A binder at this site on a thioesterase superfamily protein from Novosphingobium had to satisfy several kinds of chemistry at once. The target offered a strand edge with backbone groups free to hydrogen bond, aromatic rings on a neighboring helix, and loops bearing both acidic and basic side chains. All structures and binding outcomes described here were computed, and none was measured.

Target sequence: MTFRTTGQIRSAHIDDTGIVFYPRYFEMLNAAVEDWFARGLGASFNSMHLDRGIGVPTVQLSAELEAPSTLGEELTILLTPGRIGRSSCCYDAVFTARGLVRLRATGTLVCMNLETRKSEPWPEDIRERMTQYLVPIV

Starting binder sequence: SLPPFEPMKLTLNYDPETGLEENKVEVKDKTIYLFSIPYDEEKMEELKEYLAKKYGFKLDKEVDAEILGVKIKALRVKDKNGNVIGYVVVQR

This is the structural model for those sequences.
């Protein structure tokens, strides 16, 4: 199952050549993961920080920028969670616009205790909601 | 006509305990290493030594570099043959 969100290309995202400045894709990817947690899992990063004392850093990312994006385009961002470990979650991400893939990524998130900065198990409610994304829709 | 576009690959590893970030950017047939280390007077030197040993590189002087379209001050990284292969950025 996938989580769907969008990112709008704005003038601040454009380099001198009129295409998206490469690091802005990663800002959008981070925002999409936060959106997934807030809207898909019911657990905003703010609530996880303040109420639970945990963070969700990305510890590994592999991304390929396959095509440029330009001002005025709206990117569709699809997150597909994969393996869910005790303290980790892998995912695939695809950015598309006008039917073309612009960026593909795979990433690994970790459930981290903010005080110790060490990994810890996902809270049960979050882990349960994450696993609902692994069930295929047929 | 549009300017030429070249596909780009990024590999990132981040250690939240140390704050070390190790990035590799591949464009065409070139590879550039990008490292980010926390601003900490003692940790900075330890992490610089760690990276030098792990990758077999030499730290050069601080330069004004353009990295992925961003102008930033960074320490230049050279291989054993003197080729520039990357940069180290200190996080504020």
């Amino acid at each position: 199952m996938t989580f769907r969100t969008t990112g709008q290309i704005r003038s601040a995202h454009i380099d001198d050549t009129g295409i998206v400045f490469y690091p802005r894709y990663f800002e959008m990817l981070n925002a999409a993961v936060e959106d997934w947690f807030a809207r898909g899992l019911g657990a905003s990063f703010n609530s996880m920080h303040l109420d639970r004392g945990i963070g969700v850093p990305t510890v590994q990312l592999s991304a390929e920028l396959e095509a440029p994006s330009t001002l005025g385009e709206e990117l569709t961002i699809l997150l597909t969670p994969g393996r869910i470990g005790r303290s980790s979650c892998c995912y695939d991400a695809v950015f598309t616009a006008r039917g073309l893939v612009r960026l593909r990524a795979t990433g690994t998130l970790v459930c981290m205790n903010l005080e110790t900065r060490k990994s810890e198990p996902w809270p049960e409610d979050i882990r349960e909601r994450m696993t609902q994304y692994l069930v295929p829709i047929v | 006509s549009l300017p030429p576009f070249e596909p780009m690959k990024l590999t990132l590893n981040y250690d939240p305990e140390t704050g070390l970030e190790e990035n590799k950017v591949e464009v065409k047939d070139k590879t550039i290493y990008l490292f980010s280390i926390p601003y900490d007077e003692e940790k900075m030197e330890e992490l610089k030594e760690y990276l030098a040993k792990k990758y077999g590189f030499k730290l050069d002087k601080e330069v004004d570099a353009e990295i992925l379209g961003v102008k930033i001050k960074a320490l230049r990284v050279k291989d054993k043959n003197g080729n520039v292969i990357g940069y180290v950025v200190v996080q504020r």

The 92-residue binder laid its first strand along the target's, with binder Met8, Leu10, Leu12 and Tyr14 making backbone hydrogen bonds to target Leu65, Ala63, Leu61 and Val59, respectively. It served as the working design, and a mutant's replacements were carried forward only if that mutant came out ahead.

The first mutant had isoleucine in place of Pro3 and Pro7, loop residues that grazed target Thr17 and Leu65, and methionine in place of Leu10, which lay against target Phe26. Predicted affinity fell. Ile3 reached target Gly18, Thr70 and Leu71, Ile7 met target Tyr22, and Met10 spread over target Tyr22, Tyr25, Phe26 and Leu65. These additions did not explain the decline, although binder Leu12 lost its packing against target Leu61.

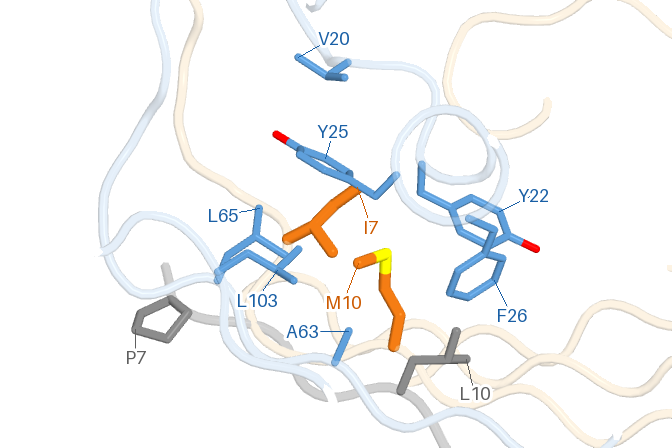
Methionine in place of Leu10 and isoleucine in place of Pro7 near target Tyr22, Phe26 and Leu65, with old side chains gray, new ones orange and target residues blue. Here and below, any dashes link polar atoms that lie close in one sampled model; the text follows the consensus of the predictions, so the two can differ.

Next came glutamate in place of Thr11, which brushed target Leu61 and Ser62, glutamate in place of Gly19, which had no steady contact, and alanine in place of Leu68, which rested on target Tyr22. Carrying these, the binder was predicted to be about as strong as the working design. Glu19 formed a salt bridge with target Arg117, Glu11 remained peripheral, and Ala68 met target Phe21. Gains and losses may have canceled.

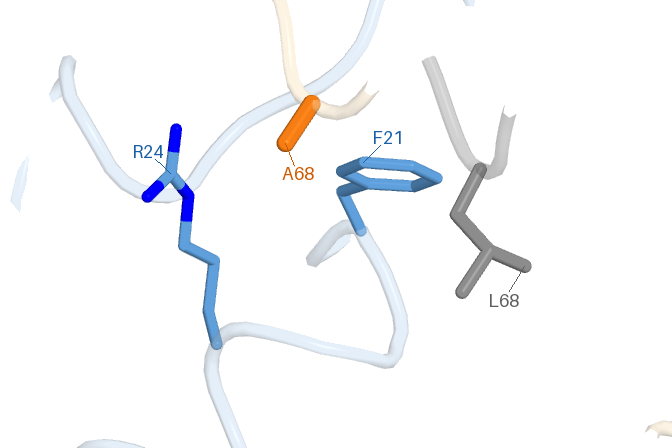
Alanine in place of Leu68 near target Phe21 and Arg24, with the old binder laid onto the new pose.

Binder Phe5 nestled against the target's Leu65 to Pro68 stretch, and Met8 lay on target Tyr22. Asparagine in place of Phe5, tyrosine in place of Met8 and methionine in place of Leu10 together lowered predicted affinity. Tyr8 and Met10 kept their backbone bonds, but Asn5 held no steady contact, so losing the ring's nonpolar surface was a likely cost.

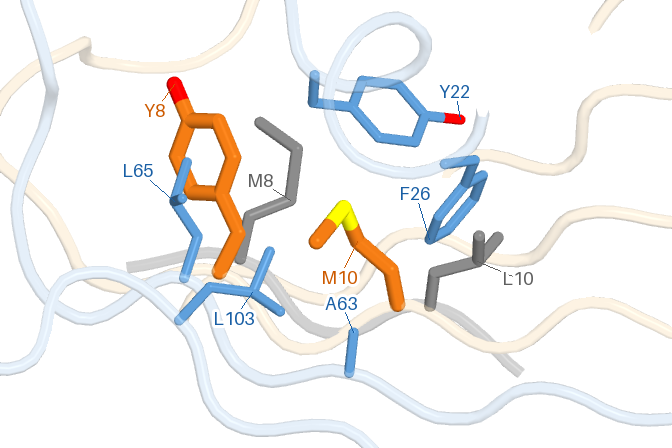
Methionine in place of Leu10 and tyrosine in place of Met8 near target Tyr22, Phe26 and Leu65.

Another mutant combined proline in place of Leu10, the partner of target Ala63, with lysine in place of Glu17, which touched target Lys118, and glutamate in place of Leu68, beside target Tyr22. This greatly weakened the predicted association, and no reliable pose emerged. Proline lacks the amide hydrogen used in strand pairing, and Lys17 could have repelled target Lys118.

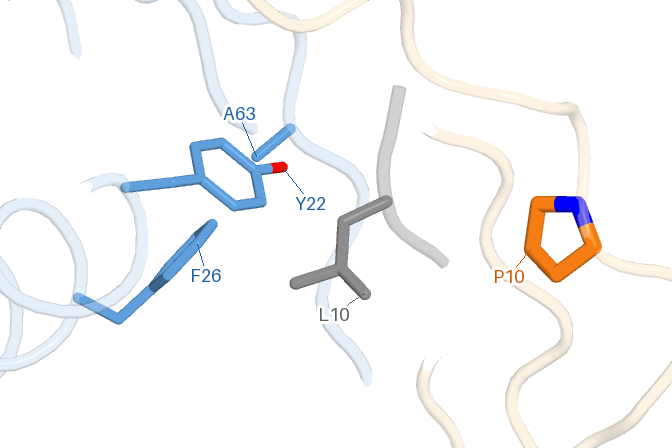
Proline in place of Leu10, overlaid on the earlier pose near target Tyr22, Phe26 and Ala63.

Lysine in place of Met8 and methionine in place of Leu68 changed residues resting on target Tyr22, while proline in place of Lys9 changed one lying against target Glu64. This mutant was by far the weaker predicted binder and could not be placed with confidence. Proline may have distorted the pairing strand.

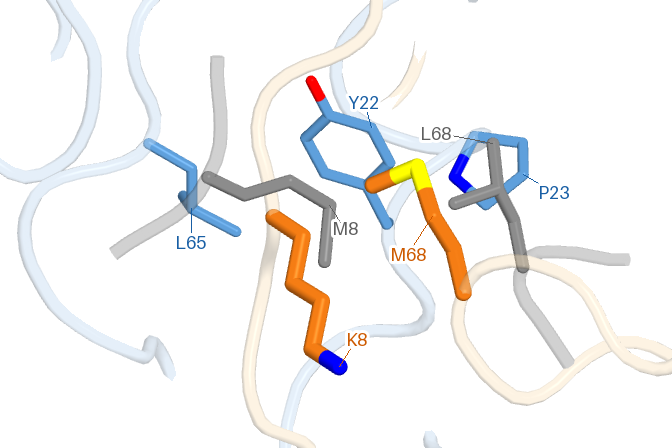
Methionine in place of Leu68 and lysine in place of Met8, overlaid on the earlier pose near target Tyr22, Pro23 and Leu65.

Lysine in place of Phe5, the ring beside target Pro68, came with isoleucine in place of Leu12, which lay on target Leu61, and alanine in place of Leu68, on target Tyr22. The modeled complex was weaker. The pose shifted, Ile12 gained target Phe26, Ala68 only grazed target Val20, and Lys5 found no lasting partner, again suggesting a need for nonpolar bulk there.

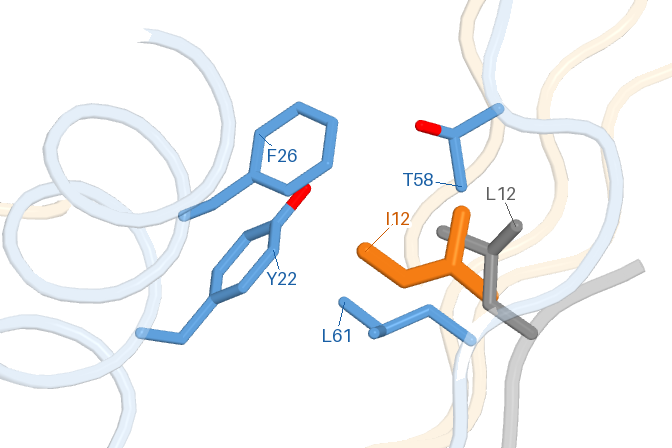
Isoleucine in place of Leu12 near target Phe26, Thr58 and Leu61.

Binder Pro3 skimmed target Thr17, Asn13 skimmed target Val59 and Gln60, and Leu68 sat on target Tyr22. With leucine in place of Pro3, proline in place of Asn13 and methionine in place of Leu68, predicted affinity fell steeply. No dependable pose was found, perhaps because proline again interrupted the first strand.

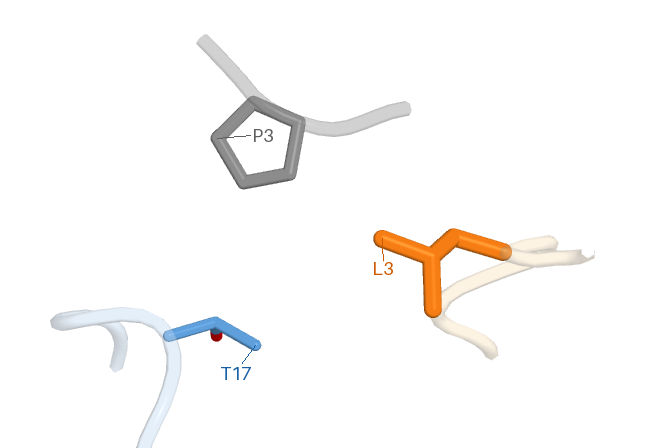
Leucine in place of Pro3, overlaid on the earlier pose near target Thr17.

Lysine in place of Phe5 and Leu12, with glutamate in place of Met8, put charges where nonpolar side chains had met target Pro68, Leu61 and Tyr22, respectively. The binder was predicted to be weaker than the working design. The backbone bonds survived and Lys12 leaned on target Phe26, but Lys5 and Glu8 lost their packing. Strand pairing apparently could not make up for that.

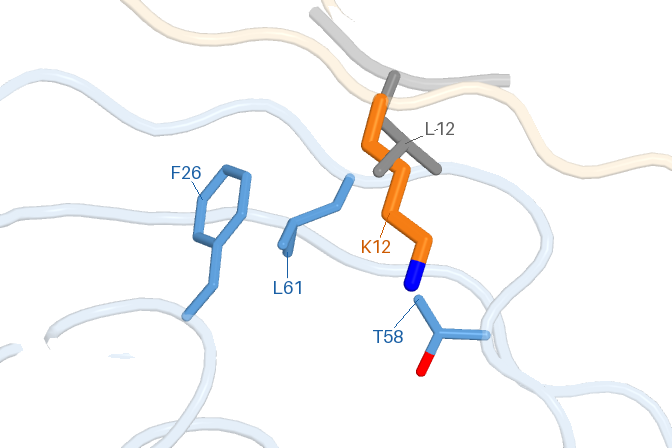
Lysine in place of Leu12 near target Phe26, Thr58 and Leu61.

Isoleucine in place of Phe5 and Leu10, which covered the target's Leu65 to Pro68 stretch and Phe26, was combined with aspartate in place of Gly69, which had no steady partner. The set lowered predicted affinity. Ile10 added target Tyr22, but Ile5 missed target Glu66, and binder Tyr14 lost its hydrogen bond to target Arg117. Asp69 also approached target Asp15, a possible source of repulsion.

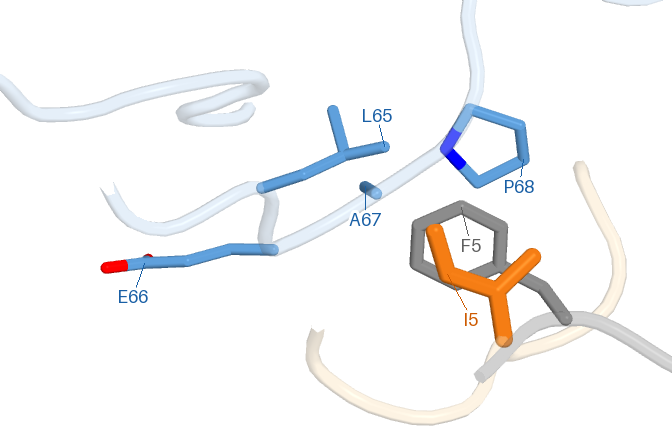
Isoleucine in place of Phe5 beside target Leu65, Glu66, Ala67 and Pro68.

The next mutant had isoleucine in place of Tyr14, which touched target Pro57 and hydrogen bonded to target Arg117, glutamine in place of Glu17, beside target Lys118, and threonine in place of Leu68, on target Tyr22. These weakened the predicted association. Thr68 kept its partner, Ile14 moved to target Thr58, and Gln17 bonded to the backbone of target Arg117. Losing the ring, or the negative charge near the basic loop, may have been responsible.

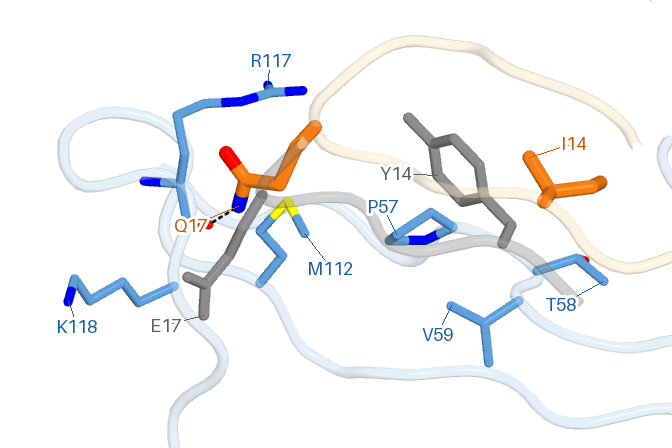
Isoleucine in place of Tyr14 and glutamine in place of Glu17 near target Pro57, Thr58, Arg117 and Lys118.

Lysine in place of Pro7, isoleucine in place of Thr11 and isoleucine in place of Val84 altered residues that grazed target Leu65, grazed target Leu61 and Ser62, and made no steady contact, respectively. In the prediction, this mutant was neither clearly stronger nor weaker. Lys7 reached target Glu66, while the isoleucines added no contacts, as might be expected at the interface's margins.

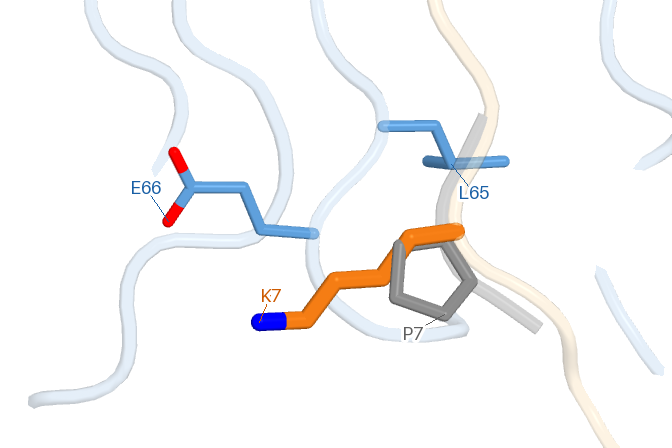
Lysine in place of Pro7 near target Leu65 and Glu66.

Valine in place of Leu10, on target Phe26, came with serine in place of Glu6 and glutamate in place of Gly19, neither of which had a steady partner. The modeled complex was tighter, and this mutant became the working design. Val10 touched both target Tyr22 and Phe26, Glu19 formed its salt bridge with target Arg117, and Ser6 stayed clear. Binder Asn23 and Leu34 also engaged target Tyr22. Compact, strand-favoring valine may have let the surfaces settle together, though its share could not be separated, and Glu19 had earlier appeared without a net gain.

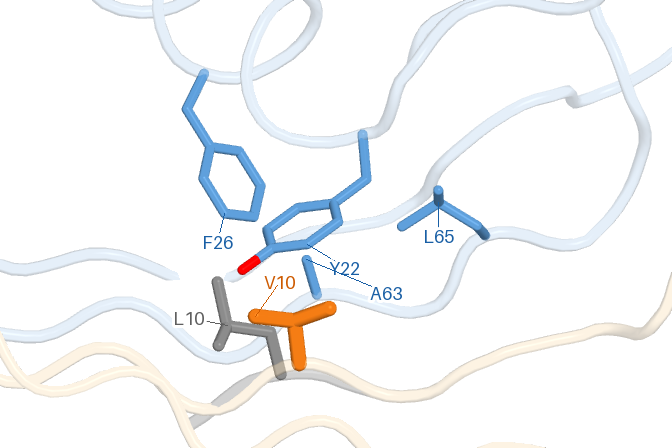
Valine in place of Leu10 near target Tyr22, Phe26, Ala63 and Leu65.

Binder Lys9 now only brushed the target's Ser62 to Glu64, Leu12 lay on target Phe26, and Glu17 still met target Lys118. With methionine in place of Lys9, isoleucine in place of Leu12 and leucine in place of Glu17, predicted affinity dropped sharply and the pose became uncertain. Removing charges that complemented the target was one possible cause.

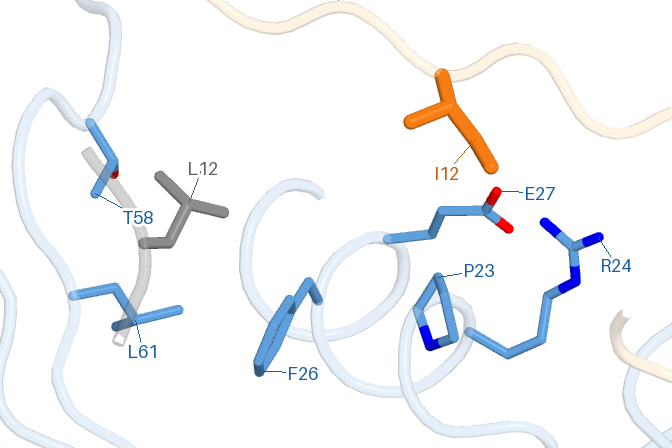
Isoleucine in place of Leu12, overlaid on the earlier pose near target Phe26, Thr58 and Leu61.

Glutamate in place of Thr11, which grazed target Leu61, was then paired with lysine in place of Glu49, a helix residue without steady contact, and asparagine in place of the binder's Glu66, close to target Asp16. This binder was predicted to be stronger and became the working design. Glu11 hydrogen bonded to target Ser62, binder Lys9 regained target Glu64, and Lys49 stayed clear. Neutral Asn66 probably relieved repulsion from target Asp16. Glu11 had not made its bond in the earlier mutant, so its role seemed to depend on context.

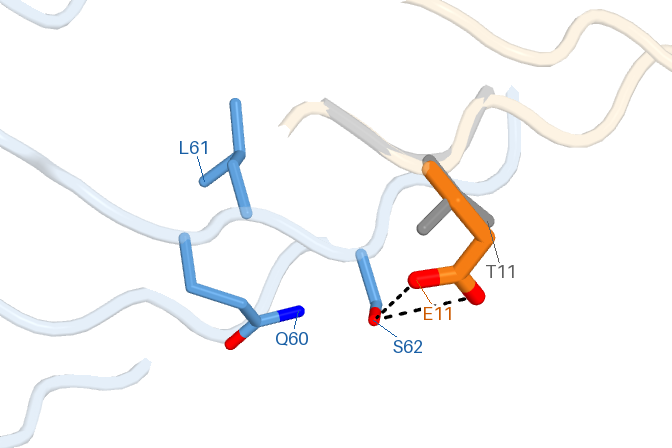
Glutamate in place of Thr11 beside target Gln60, Leu61 and Ser62.

Binder Phe5 by now also touched target Ile19, Val10 spanned target Tyr22 and Phe26, and Glu19 paired with target Arg117. Tyrosine in place of Phe5, alanine in place of Val10 and lysine in place of Glu19 greatly lowered predicted affinity. Tyr5 bonded to the backbone of target Glu66 but lost target Ile19 and Leu65, Ala10 fell short of target Phe26, and Lys19 faced target Arg117 with a like charge. Poorer packing and repulsion probably both contributed.

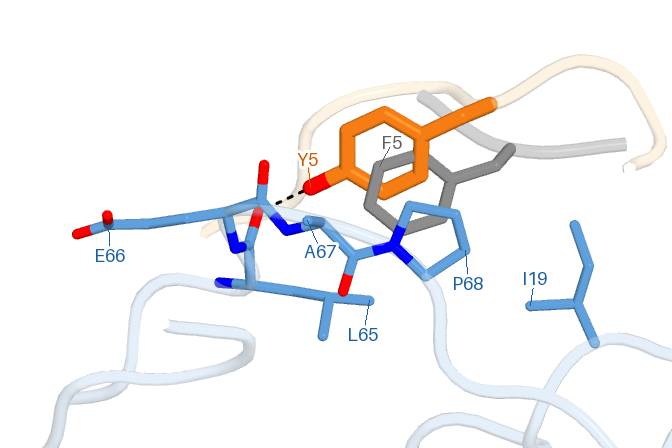
Tyrosine in place of Phe5 near target Ile19 and Leu65 to Pro68.

Glutamine in place of Phe5, beside target Ile19 and Pro68, came with aspartate in place of Glu11, bonded to target Ser62, and valine in place of Asn66, which grazed target Asp16. The predicted association weakened greatly. The binder adopted a different pose, with Gln5 skimming target Asp15 and Asp16 and neither Asp11 nor Val66 in steady contact. Losing the ring may have unmoored it.

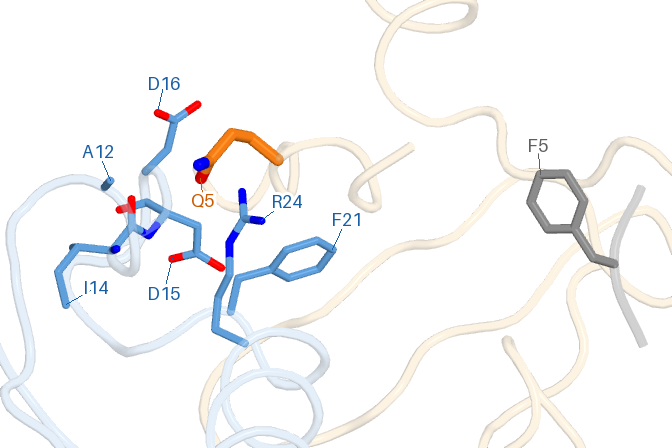
Glutamine in place of Phe5 near target Asp15, Asp16 and Phe21, with the old binder laid onto the new pose.

Methionine in place of Phe5, serine in place of Lys9 and threonine in place of Glu17 changed the residues on the target's Pro68 loop, Glu64 and Lys118, respectively. This mutant was much the weaker predicted binder, with no trustworthy pose. It had given up both the ring and complementary charges, and the cause could not be narrowed further.

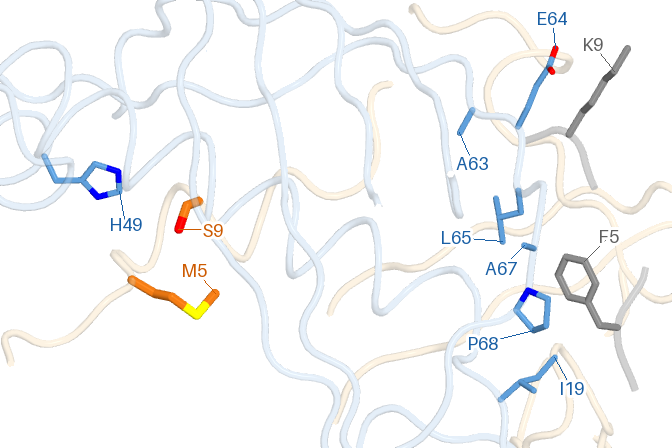
Methionine in place of Phe5 and serine in place of Lys9, overlaid on the earlier pose near target Ile19, Glu64, Leu65 and Pro68.

Tryptophan in place of Phe5, beside target Ile19 and Pro68, was combined with lysine in place of Leu12, on target Phe26, and histidine in place of Glu19, paired with target Arg117. The modeled complex was weaker. Trp5 kept the old ring's partners and Lys12 lay on target Phe26 and Leu61, while His19 offered target Arg117 only a hydrogen bond. The lost salt bridge or the charge against nonpolar residues could have been the cost.

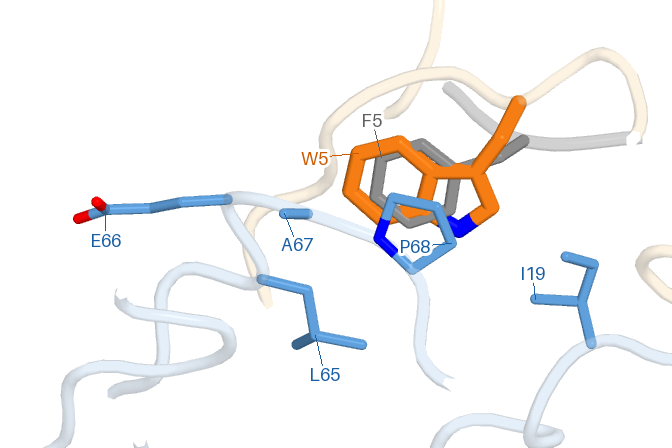
Tryptophan in place of Phe5 near target Ile19 and Leu65 to Pro68.

The best design overall carried Ser6, Val10, Glu11, Glu19, Lys49 and Asn66. It was predicted to bind far better than the starting binder, with a confidently modeled interface.

Final binder sequence: SLPPFSPMKVELNYDPETELEENKVEVKDKTIYLFSIPYDEEKMEELKKYLAKKYGFKLDKEVDANILGVKIKALRVKDKNGNVIGYVVVQR

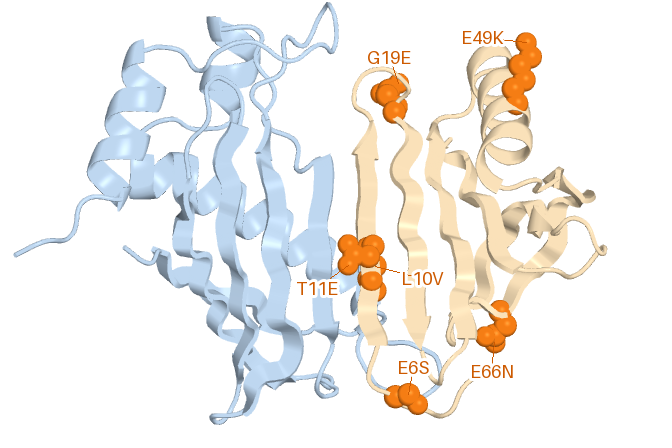
The whole final complex, with the target pale blue, the binder pale orange and side chains that differ from the start as orange spheres.

The predictions favored an unbroken strand pairing binder positions 8, 10, 12 and 14 with the target's Val59 to Leu65 edge. Phenylalanine at position 5 suited the surface formed by target Ile19 and Leu65 to Pro68, and every mutant that replaced it fared worse, though always alongside other replacements. Binder Met8, Val10 and Leu12 supplied nonpolar cover for target Tyr22 and Phe26, helped by Asn23, Val25, Leu34 and Leu68 around target Tyr22, while binder Tyr14 and Pro16 covered target Pro57, Val59 and Met112.

Around that core, the predictions favored acidic residues at binder positions 17 and 19 facing target Lys118 and Arg117, lysine at 9 near target Glu64, glutamate at 11 reaching target Ser62, and a neutral residue at 66 near target Asp16. They disfavored proline within the pairing strand, charged or small polar side chains at the nonpolar positions, and like charges facing either the target's acidic or basic loop.